# Mutations in a minibinder for an integrase SAM-like N-terminal domain

The target is the integrase SAM-like N-terminal domain-containing protein of *Iocasia fonsfrigidae*.

Target sequence: MWFMTVFKEKMIQDMKLRNFSSRTQVCYLRHIEHFENFFDSDADSLNSDHIREFLAHAIDVRNLSTGYVNQAYSALRFFFESTLDQHWDIKYIPKVKKQKKLPVILSKKEIQAIFDRVNNLKHKGY

Starting binder sequence: MTHLELIQRFREENNLTEEEEDYFEDLLDMLEADEDGDPGFFISLDDFEDLEELIDFVQDNFQNYLGPDDEDGLEFLQRFVRFFRRFVNQ

Predicted structure:
Amino acid sequence: MWFMTVFKEKMIQDMKLRNFSSRTQVCYLRHIEHFENFFDSDADSLNSDHIREFLAHAIDVRNLSTGYVNQAYSALRFFFESTLDQHWDIKYIPKVKKQKKLPVILSKKEIQAIFDRVNNLKHKGY
Amino acid sequence: MTHLELIQRFREENNLTEEEEDYFEDLLDMLEADEDGDPGFFISLDDFEDLEELIDFVQDNFQNYLGPDDEDGLEFLQRFVRFFRRFVNQ
């Protein structure tokens, strides 16, 4: 708490005033911390060029999932647009999209992930 | 009924347009964010204690993703939230 910048404290207040869930608040703060760590700088000193570089690196170099990157996008947009009161240029910082494919029910990955969570204690042999 | 089963039921019962399928896929991706970017932190359907917590997370996170000017996306979000809230009170 006492190590936070004024703007991260403001972000927390902004999220509370909007009644964001605890999970959303934790998620957003971690994404801001990752952004700051990537540039070794406080987020309020960074700009849209840094945002583009961070998101592009997550996609192109780290090959992170679209879901993870879109959560980072959401957290950054909230911080810059709501907390810093800066313009968010959607044309300059576009949303990340998957290749379009409509599964019949769910993808095999989604089904397997749910199955694995139901059996999170893997004590049974094969 | 599990959270996943309700999500699949939403898709099956609501005859989503092609544009609504795009919003739905983005929403689902946010619910399956794995820990590749942050070892020790991920989002999964099983981590939500109840349906109200899931609804709150989706509403907050996806609303911020869409932004205030995406009227069609915000309308889709409200349709999703309204469907799931039917089951909170059952």

All structures and binding effects described here are computational predictions, and none comes from experiment.

## Leu28Ile/Asp34Asn

Leu28Ile/Asp34Asn is predicted to weaken binding relative to the starting sequence, which remains the working design. Binder Leu28, in helix 2, has no lasting target contact, while loop residue Asp34 rests against target Ser65. The candidate cannot be placed reliably on the target, and either the added β-branching or the lost charge could be responsible.

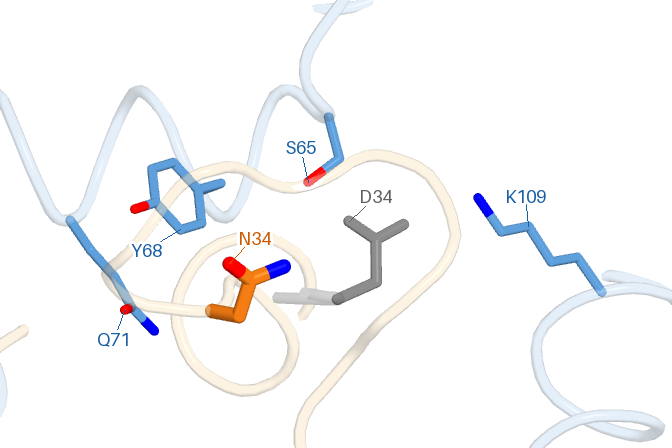
Asp34Asn superposed on the earlier pose near target Ser65, Tyr68 and Gln71, with the old side chain gray, the new one orange and target residues blue. Dashes in these pictures mark polar contacts in a single prediction; the description keeps to bonds found in a majority of the models.

## Met30Gln/Phe42Glu/Leu66Asp

For Met30Gln/Phe42Glu/Leu66Asp, the predicted affinity declines. Binder Met30, in helix 2, lies against target Asn70 and Gln71, and Leu66, in helix 3, hydrogen-bonds through its backbone to target Arg77 and Lys95. Binder Phe42 has no persistent contact. Making all three hydrophobic side chains polar leaves no dependable pose, perhaps because packing suffers, and the candidate is discarded.

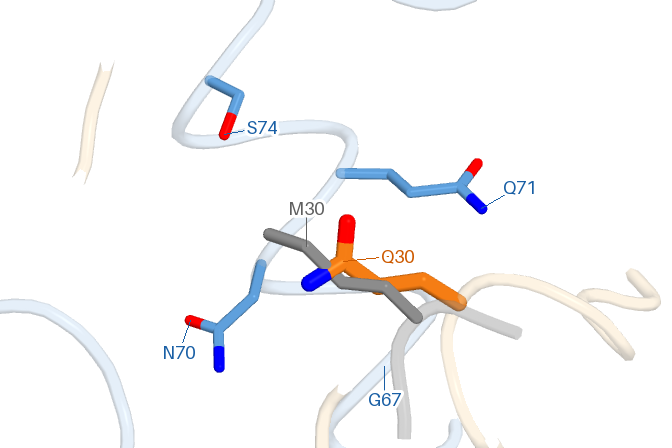
Met30Gln beside target Gly67, Asn70, Gln71 and Ser74.

## Glu25Phe/Gly37Leu/Phe48Tyr

Glu25Phe/Gly37Leu/Phe48Tyr is expected to come out behind the working design. Binder Glu25 has no regular partner on the target, but in the loop the backbone of Gly37 bonds to target Arg62, and Phe48 packs against target Arg23. Replacing glycine may restrict the loop, although the candidate's uncertain placement prevents any one mutation from being blamed.

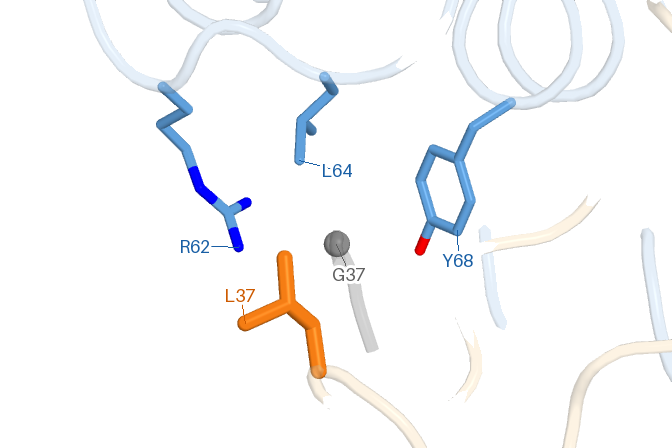
Gly37Leu superposed on the earlier pose near target Arg62, Leu64 and Tyr68.

## Gly67Lys

Modeling suggests that, upon Gly67Lys, the binder loses much of its affinity. Binder Gly67 follows helix 3 and only grazes target Arg77, yet lysine here leaves no credible pose. The turn may need the backbone freedom of glycine, or may lack room for a long side chain. Glycine stays.

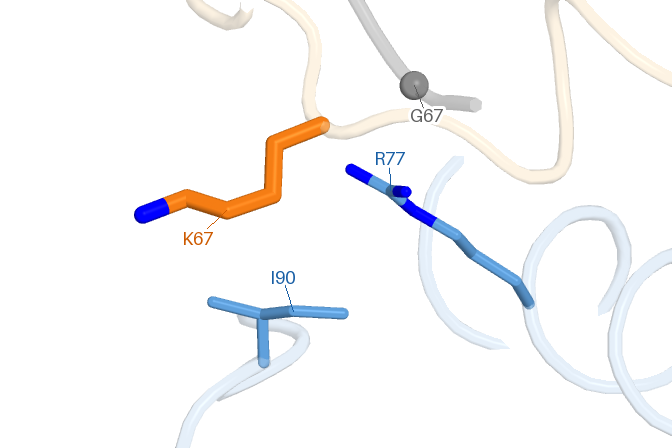
Gly67Lys near target Arg77 and Ile90.

## Glu32Trp

Following Glu32Trp, the target should be bound about as well as by the working design. Glu32, in the binder's loop after helix 2, has no stable contact, and tryptophan merely brushes target Ser65 and Gly67. The large ring apparently finds little surface to bury, and the mutation is not adopted.

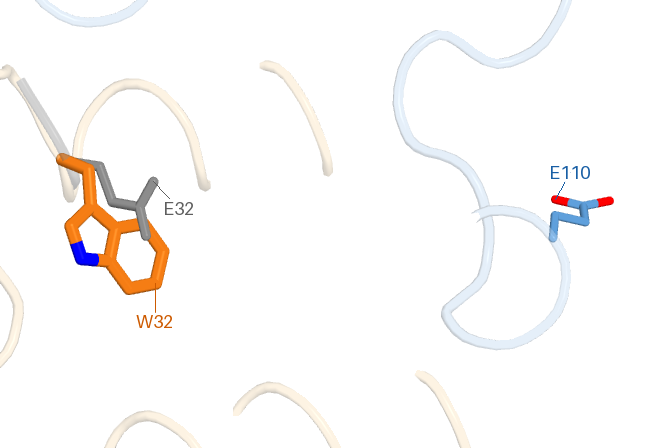
Glu32Trp with target Glu110.

## Asn61Thr/Asn64Ser

Asn61Thr/Asn64Ser improves predicted binding and becomes the working design. Both positions face target Tyr28 from binder helix 3. Thr61 gives up the asparagine's hydrogen bond to this tyrosine but still packs against it and keeps the backbone bond to target Ser74. Ser64 retains the bond to Tyr28 and lies against Tyr28 and Ser74, releasing target Phe20 and Phe78.

Elsewhere, binder Glu32 forms a salt bridge with target Lys98, and the backbone of binder Asp60 bonds to target Tyr28. Smaller side chains may let the helix settle more comfortably, but the two contributions cannot be separated.

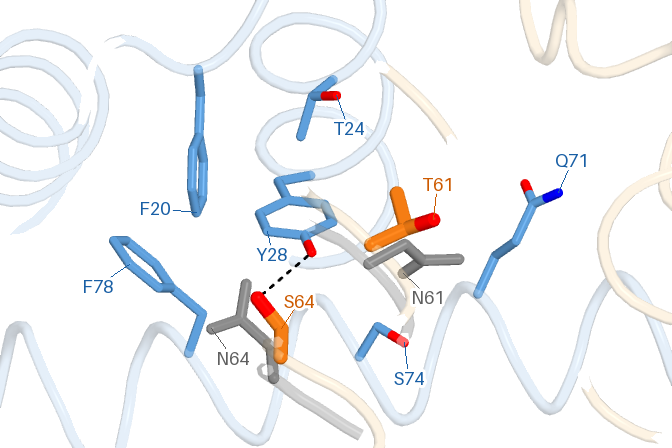
Asn61Thr and Asn64Ser among target Phe20, Thr24, Tyr28, Gln71, Ser74 and Phe78.

## Met30Phe

With Met30Phe, the computed affinity improves, and the mutation is carried forward. In the working design, binder Met30 packs against target Asn70 and bonds through its backbone to Gln71. Phenylalanine preserves both interactions and also packs against Gln71, suggesting that a flat, rigid ring covers this stretch of target helix better than a flexible chain.

Binder Thr61 also reaches target Thr24, and the backbone of binder Phe41 bonds to target His31. The gain comes despite binder Asp38 losing its bond to target His34, and binder Asp60 and Ser64 loosening their hold on target Tyr28.

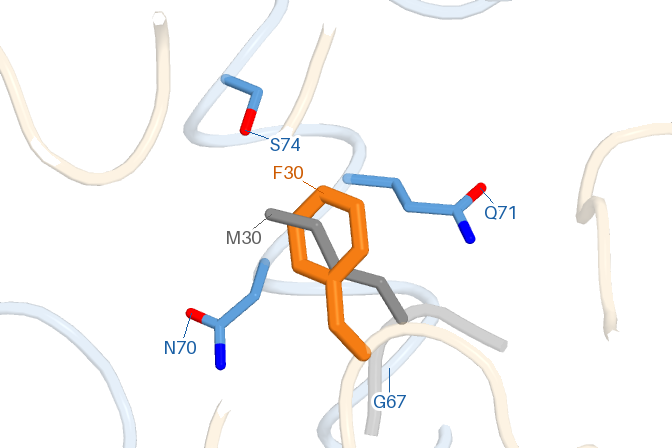
Met30Phe beside target Gly67, Asn70, Gln71 and Ser74.

## Phe30Asn/Asp34Glu/Asp47Glu

Phe30Asn/Asp34Glu/Asp47Glu should fall behind the working design in predicted binding. Binder Asn30 still meets target Asn70 but loses both the packing and the backbone bond to Gln71. In the loop, Glu34 rests on target Ser65 as aspartate does, whereas Glu47 forfeits the backbone bond to target Arg23 and scarcely reaches it. The salt bridge from binder Asp38 to target Arg62 also disappears. These losses plausibly add up, and none of the mutations is kept.

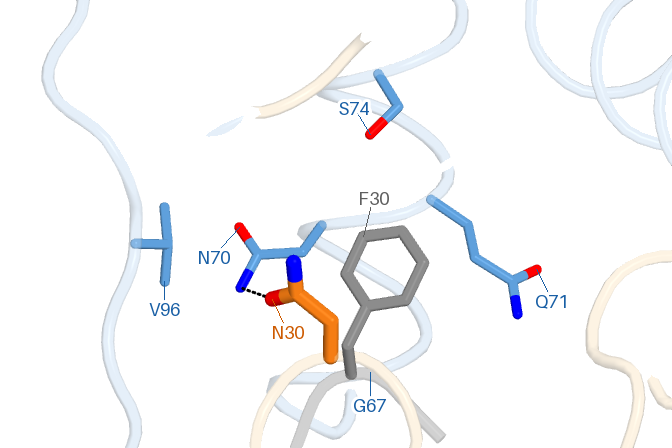
Phe30Asn near target Gly67, Asn70, Gln71, Ser74 and Val96.

## Ser64Arg

Upon Ser64Arg, the modeled binder suffers a large loss of affinity. Binder Ser64 hydrogen-bonds to target Tyr28 and sits against Ser74, whereas the arginine candidate has no well-defined pose. A site that accepts serine and asparagine may be too confined for arginine, whose charge could also be repelled by target Arg77.

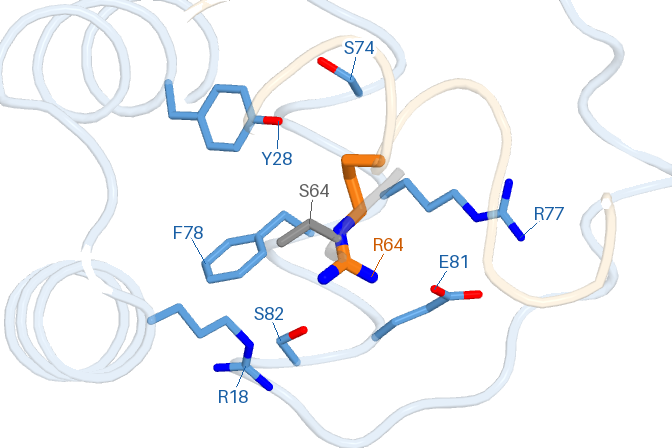
Ser64Arg among target Arg18, Tyr28, Ser74, Arg77, Phe78 and Glu81.

## Phe41Glu/Ile43Asp/Ser64Asn

Following Phe41Glu/Ile43Asp/Ser64Asn, the target is predicted to be bound better than by the working design, which this candidate replaces. In the binder's loop, Phe41 packs against target Arg30 and His34, with a backbone bond to His31. Glu41 keeps only the Arg30 packing and instead hydrogen-bonds to His34. Asp43 trades isoleucine's contact with target Cys27 for a salt bridge to Arg23, retaining the backbone bond to Gln71.

The restored binder Asn64 still bonds to target Tyr28 and packs against Phe78 in place of Ser74. Binder Phe57 also reaches target Gln71, while binder Asp38 loses its salt bridge to target Arg62. Carboxylates plausibly suit this arginine-rich surface, though the gain belongs to the three mutations together.

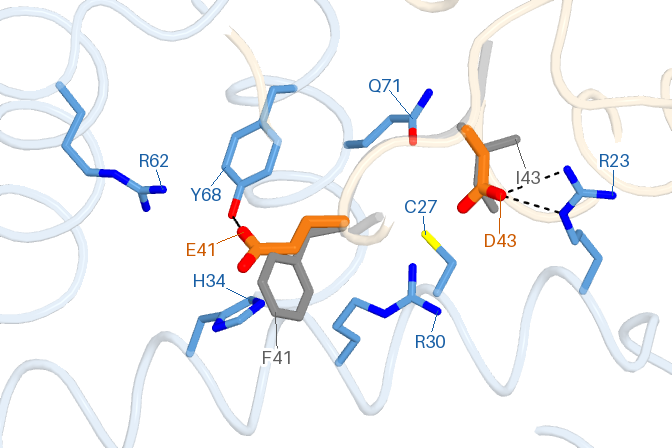
Phe41Glu and Ile43Asp near target Arg23, Cys27, Arg30, His34, Tyr68 and Gln71.

## Asp60Asn

Asp60Asn is predicted to weaken binding severely. Binder Asp60, in helix 3, packs against target Phe20 and Thr24 and hydrogen-bonds to Thr24 and to both the backbone and side chain of Ser21. Asparagine is almost the same size, yet yields no trustworthy pose. This points to the carboxylate, which can accept hydrogen bonds on both oxygens and whose charge suits the start of a target helix. Aspartate is retained.

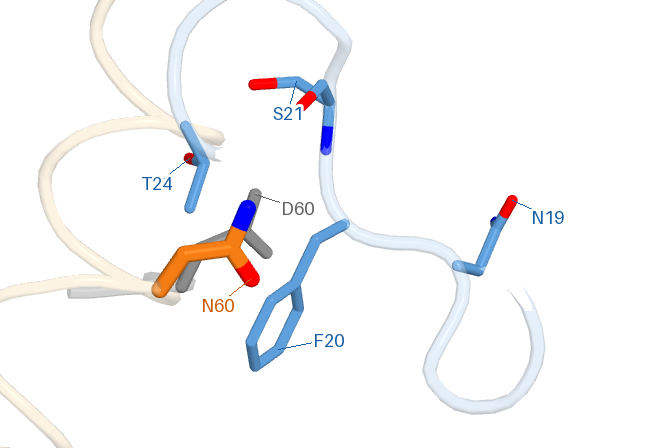
Asp60Asn superposed on the earlier pose near target Asn19, Phe20, Ser21 and Thr24.

## Phe48Leu/Tyr65Glu

For Phe48Leu/Tyr65Glu, the predicted affinity drops sharply. Binder Phe48 lies against target Arg23, and Tyr65, in helix 3, against target Asn70, Tyr73 and Lys95. Without these rings, the binder finds no convincing placement. Aromatic faces pack well against arginine and lysine and probably matter here, but which loss dominates is unresolved.

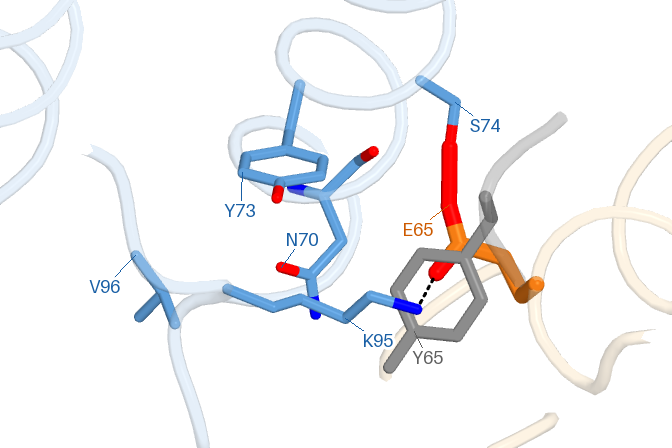
Tyr65Glu near target Asn70, Tyr73, Ser74, Lys95 and Val96.

## Asp34Val/Phe48Tyr/Gly67Glu

Asp34Val/Phe48Tyr/Gly67Glu is expected to land far behind the working design. Binder Asp34 now hydrogen-bonds to the backbone of target Ser65, which a valine side chain cannot do. Binder Phe48 packs against target Arg23, and binder Gly67 skims target Arg77. No reliable pose emerges, so the cause is uncertain. Still, candidates with either charge at position 67 fare badly, consistent with a need for glycine itself.

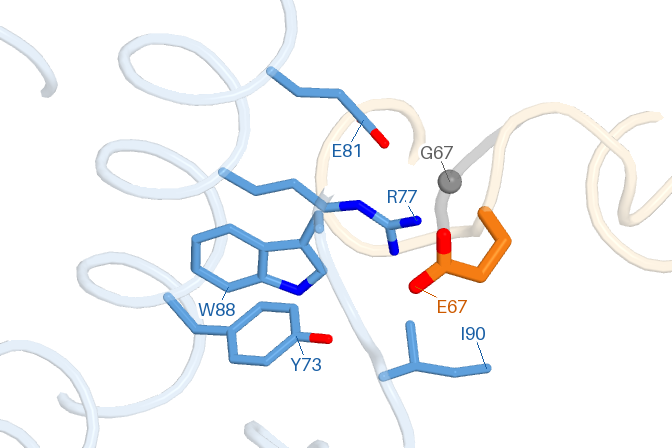
Gly67Glu superposed on the earlier pose near target Tyr73, Arg77, Glu81, Trp88 and Ile90.

## Phe84Met

Modeling suggests that, upon Phe84Met, the binder gains affinity, and this candidate becomes the working design. Position 84 lies in binder helix 4, where neither side chain makes sustained contact with the target. The contacts do not explain the gain, though a change in the binder's internal packing is possible.

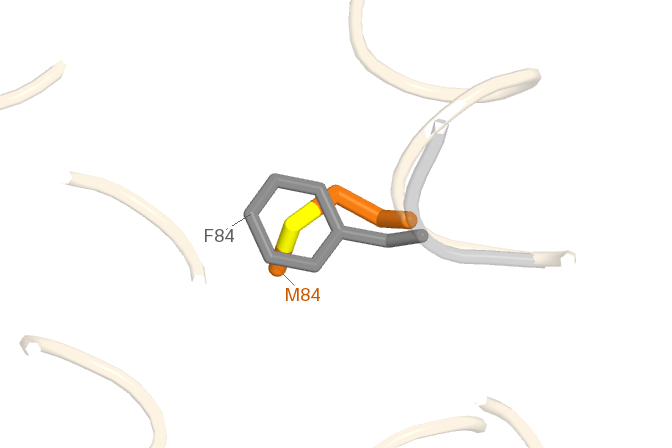
Phe84Met, with no target residue close enough to be drawn.

## Leu66Glu

Following Leu66Glu, the target should be bound far less well than by the working design. Binder Leu66 bonds through its backbone to target Arg77 and Lys95. Glutamate replaces these bonds with a salt bridge to Lys95, a hydrogen bond to Ser74 and packing against Tyr73 and Ser74, and the pose shifts.

Binder Ala33 and Tyr65 pick up target Tyr68 and Arg77, respectively. However, binder Asp29 and Phe42 part from target Gly67, and binder Glu32 from target Lys98. The new local contacts seem to cost the binder its wider fit, so leucine stays.

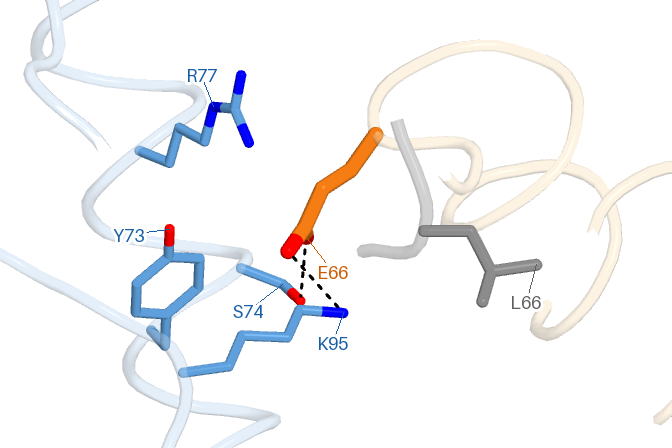
Leu66Glu near target Tyr73, Ser74, Arg77 and Lys95, with the earlier binder superposed on the candidate's pose.

## Phe30Gln

Phe30Gln greatly weakens predicted binding. Binder Phe30 by now covers target Asn70, Gln71 and Ser74. Glutamine keeps the backbone bond to Gln71 and adds hydrogen bonds to Ser74 and the Asn70 backbone, but packs only against Asn70. Binder Phe42 also loses target Gly67, Tyr68 and Gln71, although binder Asn64 gains target Phe20. The ring at position 30 thus appears to cover the target and support the neighboring loop, which the added hydrogen bonds cannot make up for.

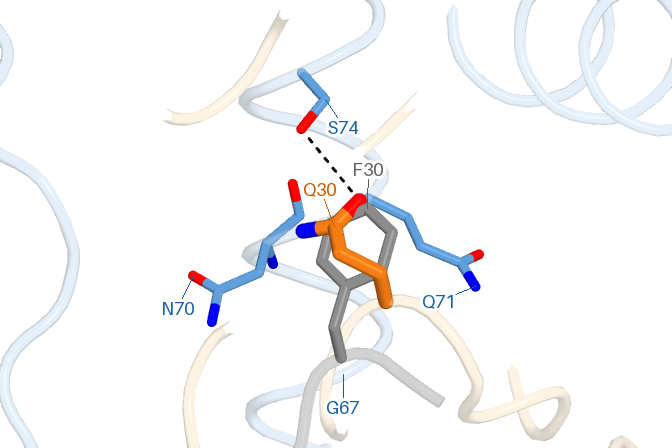
Phe30Gln beside target Gly67, Asn70, Gln71 and Ser74.

## Asp60Pro/Asn64Val

For Asp60Pro/Asn64Val, the computed affinity declines steeply, and the working design stands. Binder Pro60 retains contact with target Phe20 but loses the hydrogen bonds to Ser21 and Thr24. Val64 packs against target Ser74, Arg77 and Phe78, without asparagine's bond to Tyr28. The pose shifts, separating binder Phe42 from target Gly67 and Tyr68, and binder Asp43 from target Arg23. The missing polar anchors are a likely cause, and proline may also distort helix 3.

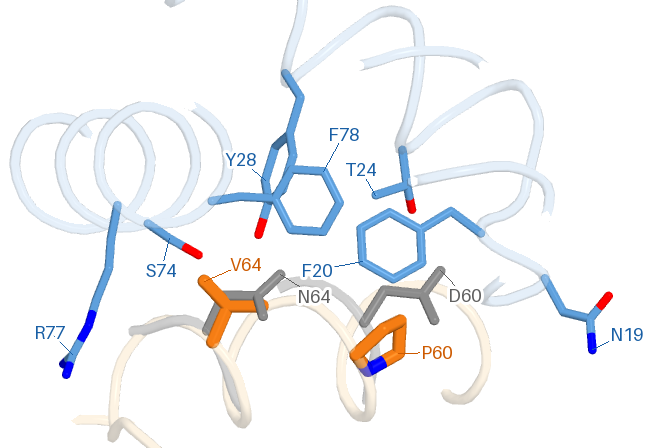
Asp60Pro and Asn64Val near target Asn19, Phe20, Thr24, Tyr28, Ser74, Arg77 and Phe78.

## The final design

The best design carries Met30Phe/Phe41Glu/Ile43Asp/Asn61Thr/Phe84Met, with position 64 back at its original asparagine. It is predicted to bind far better than the starting design, and its interface is modeled with confidence.

Final binder sequence: MTHLELIQRFREENNLTEEEEDYFEDLLDFLEADEDGDPGEFDSLDDFEDLEELIDFVQDTFQNYLGPDDEDGLEFLQRFVRFMRRFVNQ

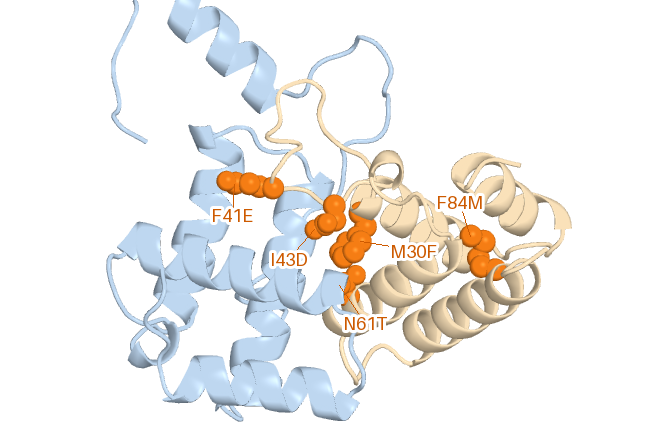
The final complex, with the target pale blue, the binder pale orange and side chains that differ from the start as orange spheres.

## What the target wants from a binder

The predictions favor a binder with acidic side chains facing the target's basic residues. Binder Asp43 pairs with target Arg23 and Arg30, and binder Glu53 with Arg23, while binder Glu41 hydrogen-bonds to target His34. Binder Asp22, Asp26, Glu32 and Asp70 meet target Lys100, Lys97, Lys98 and Lys95, respectively.

Aromatic packing complements these charges. The best evidence is for phenylalanine at binder position 30, over target Asn70, Gln71 and Ser74. Binder Phe42, Phe48, Phe57 and Tyr65 also pack against the target, though none is tested alone. Along binder helix 3, the models favor aspartate at 60 for target Ser21 and Thr24, compact polar residues at 61 and 64 against target Tyr28, and leucine at 66, followed by glycine. Methionine is preferred at 84, away from the interface.

The changes to avoid are amide side chains at binder position 30, loss of the carboxylate at 60, arginine at 64, an acid at 66 and a long charged residue at 67. An added salt bridge or hydrogen bond can accompany weaker predicted binding when the surrounding fit is disturbed.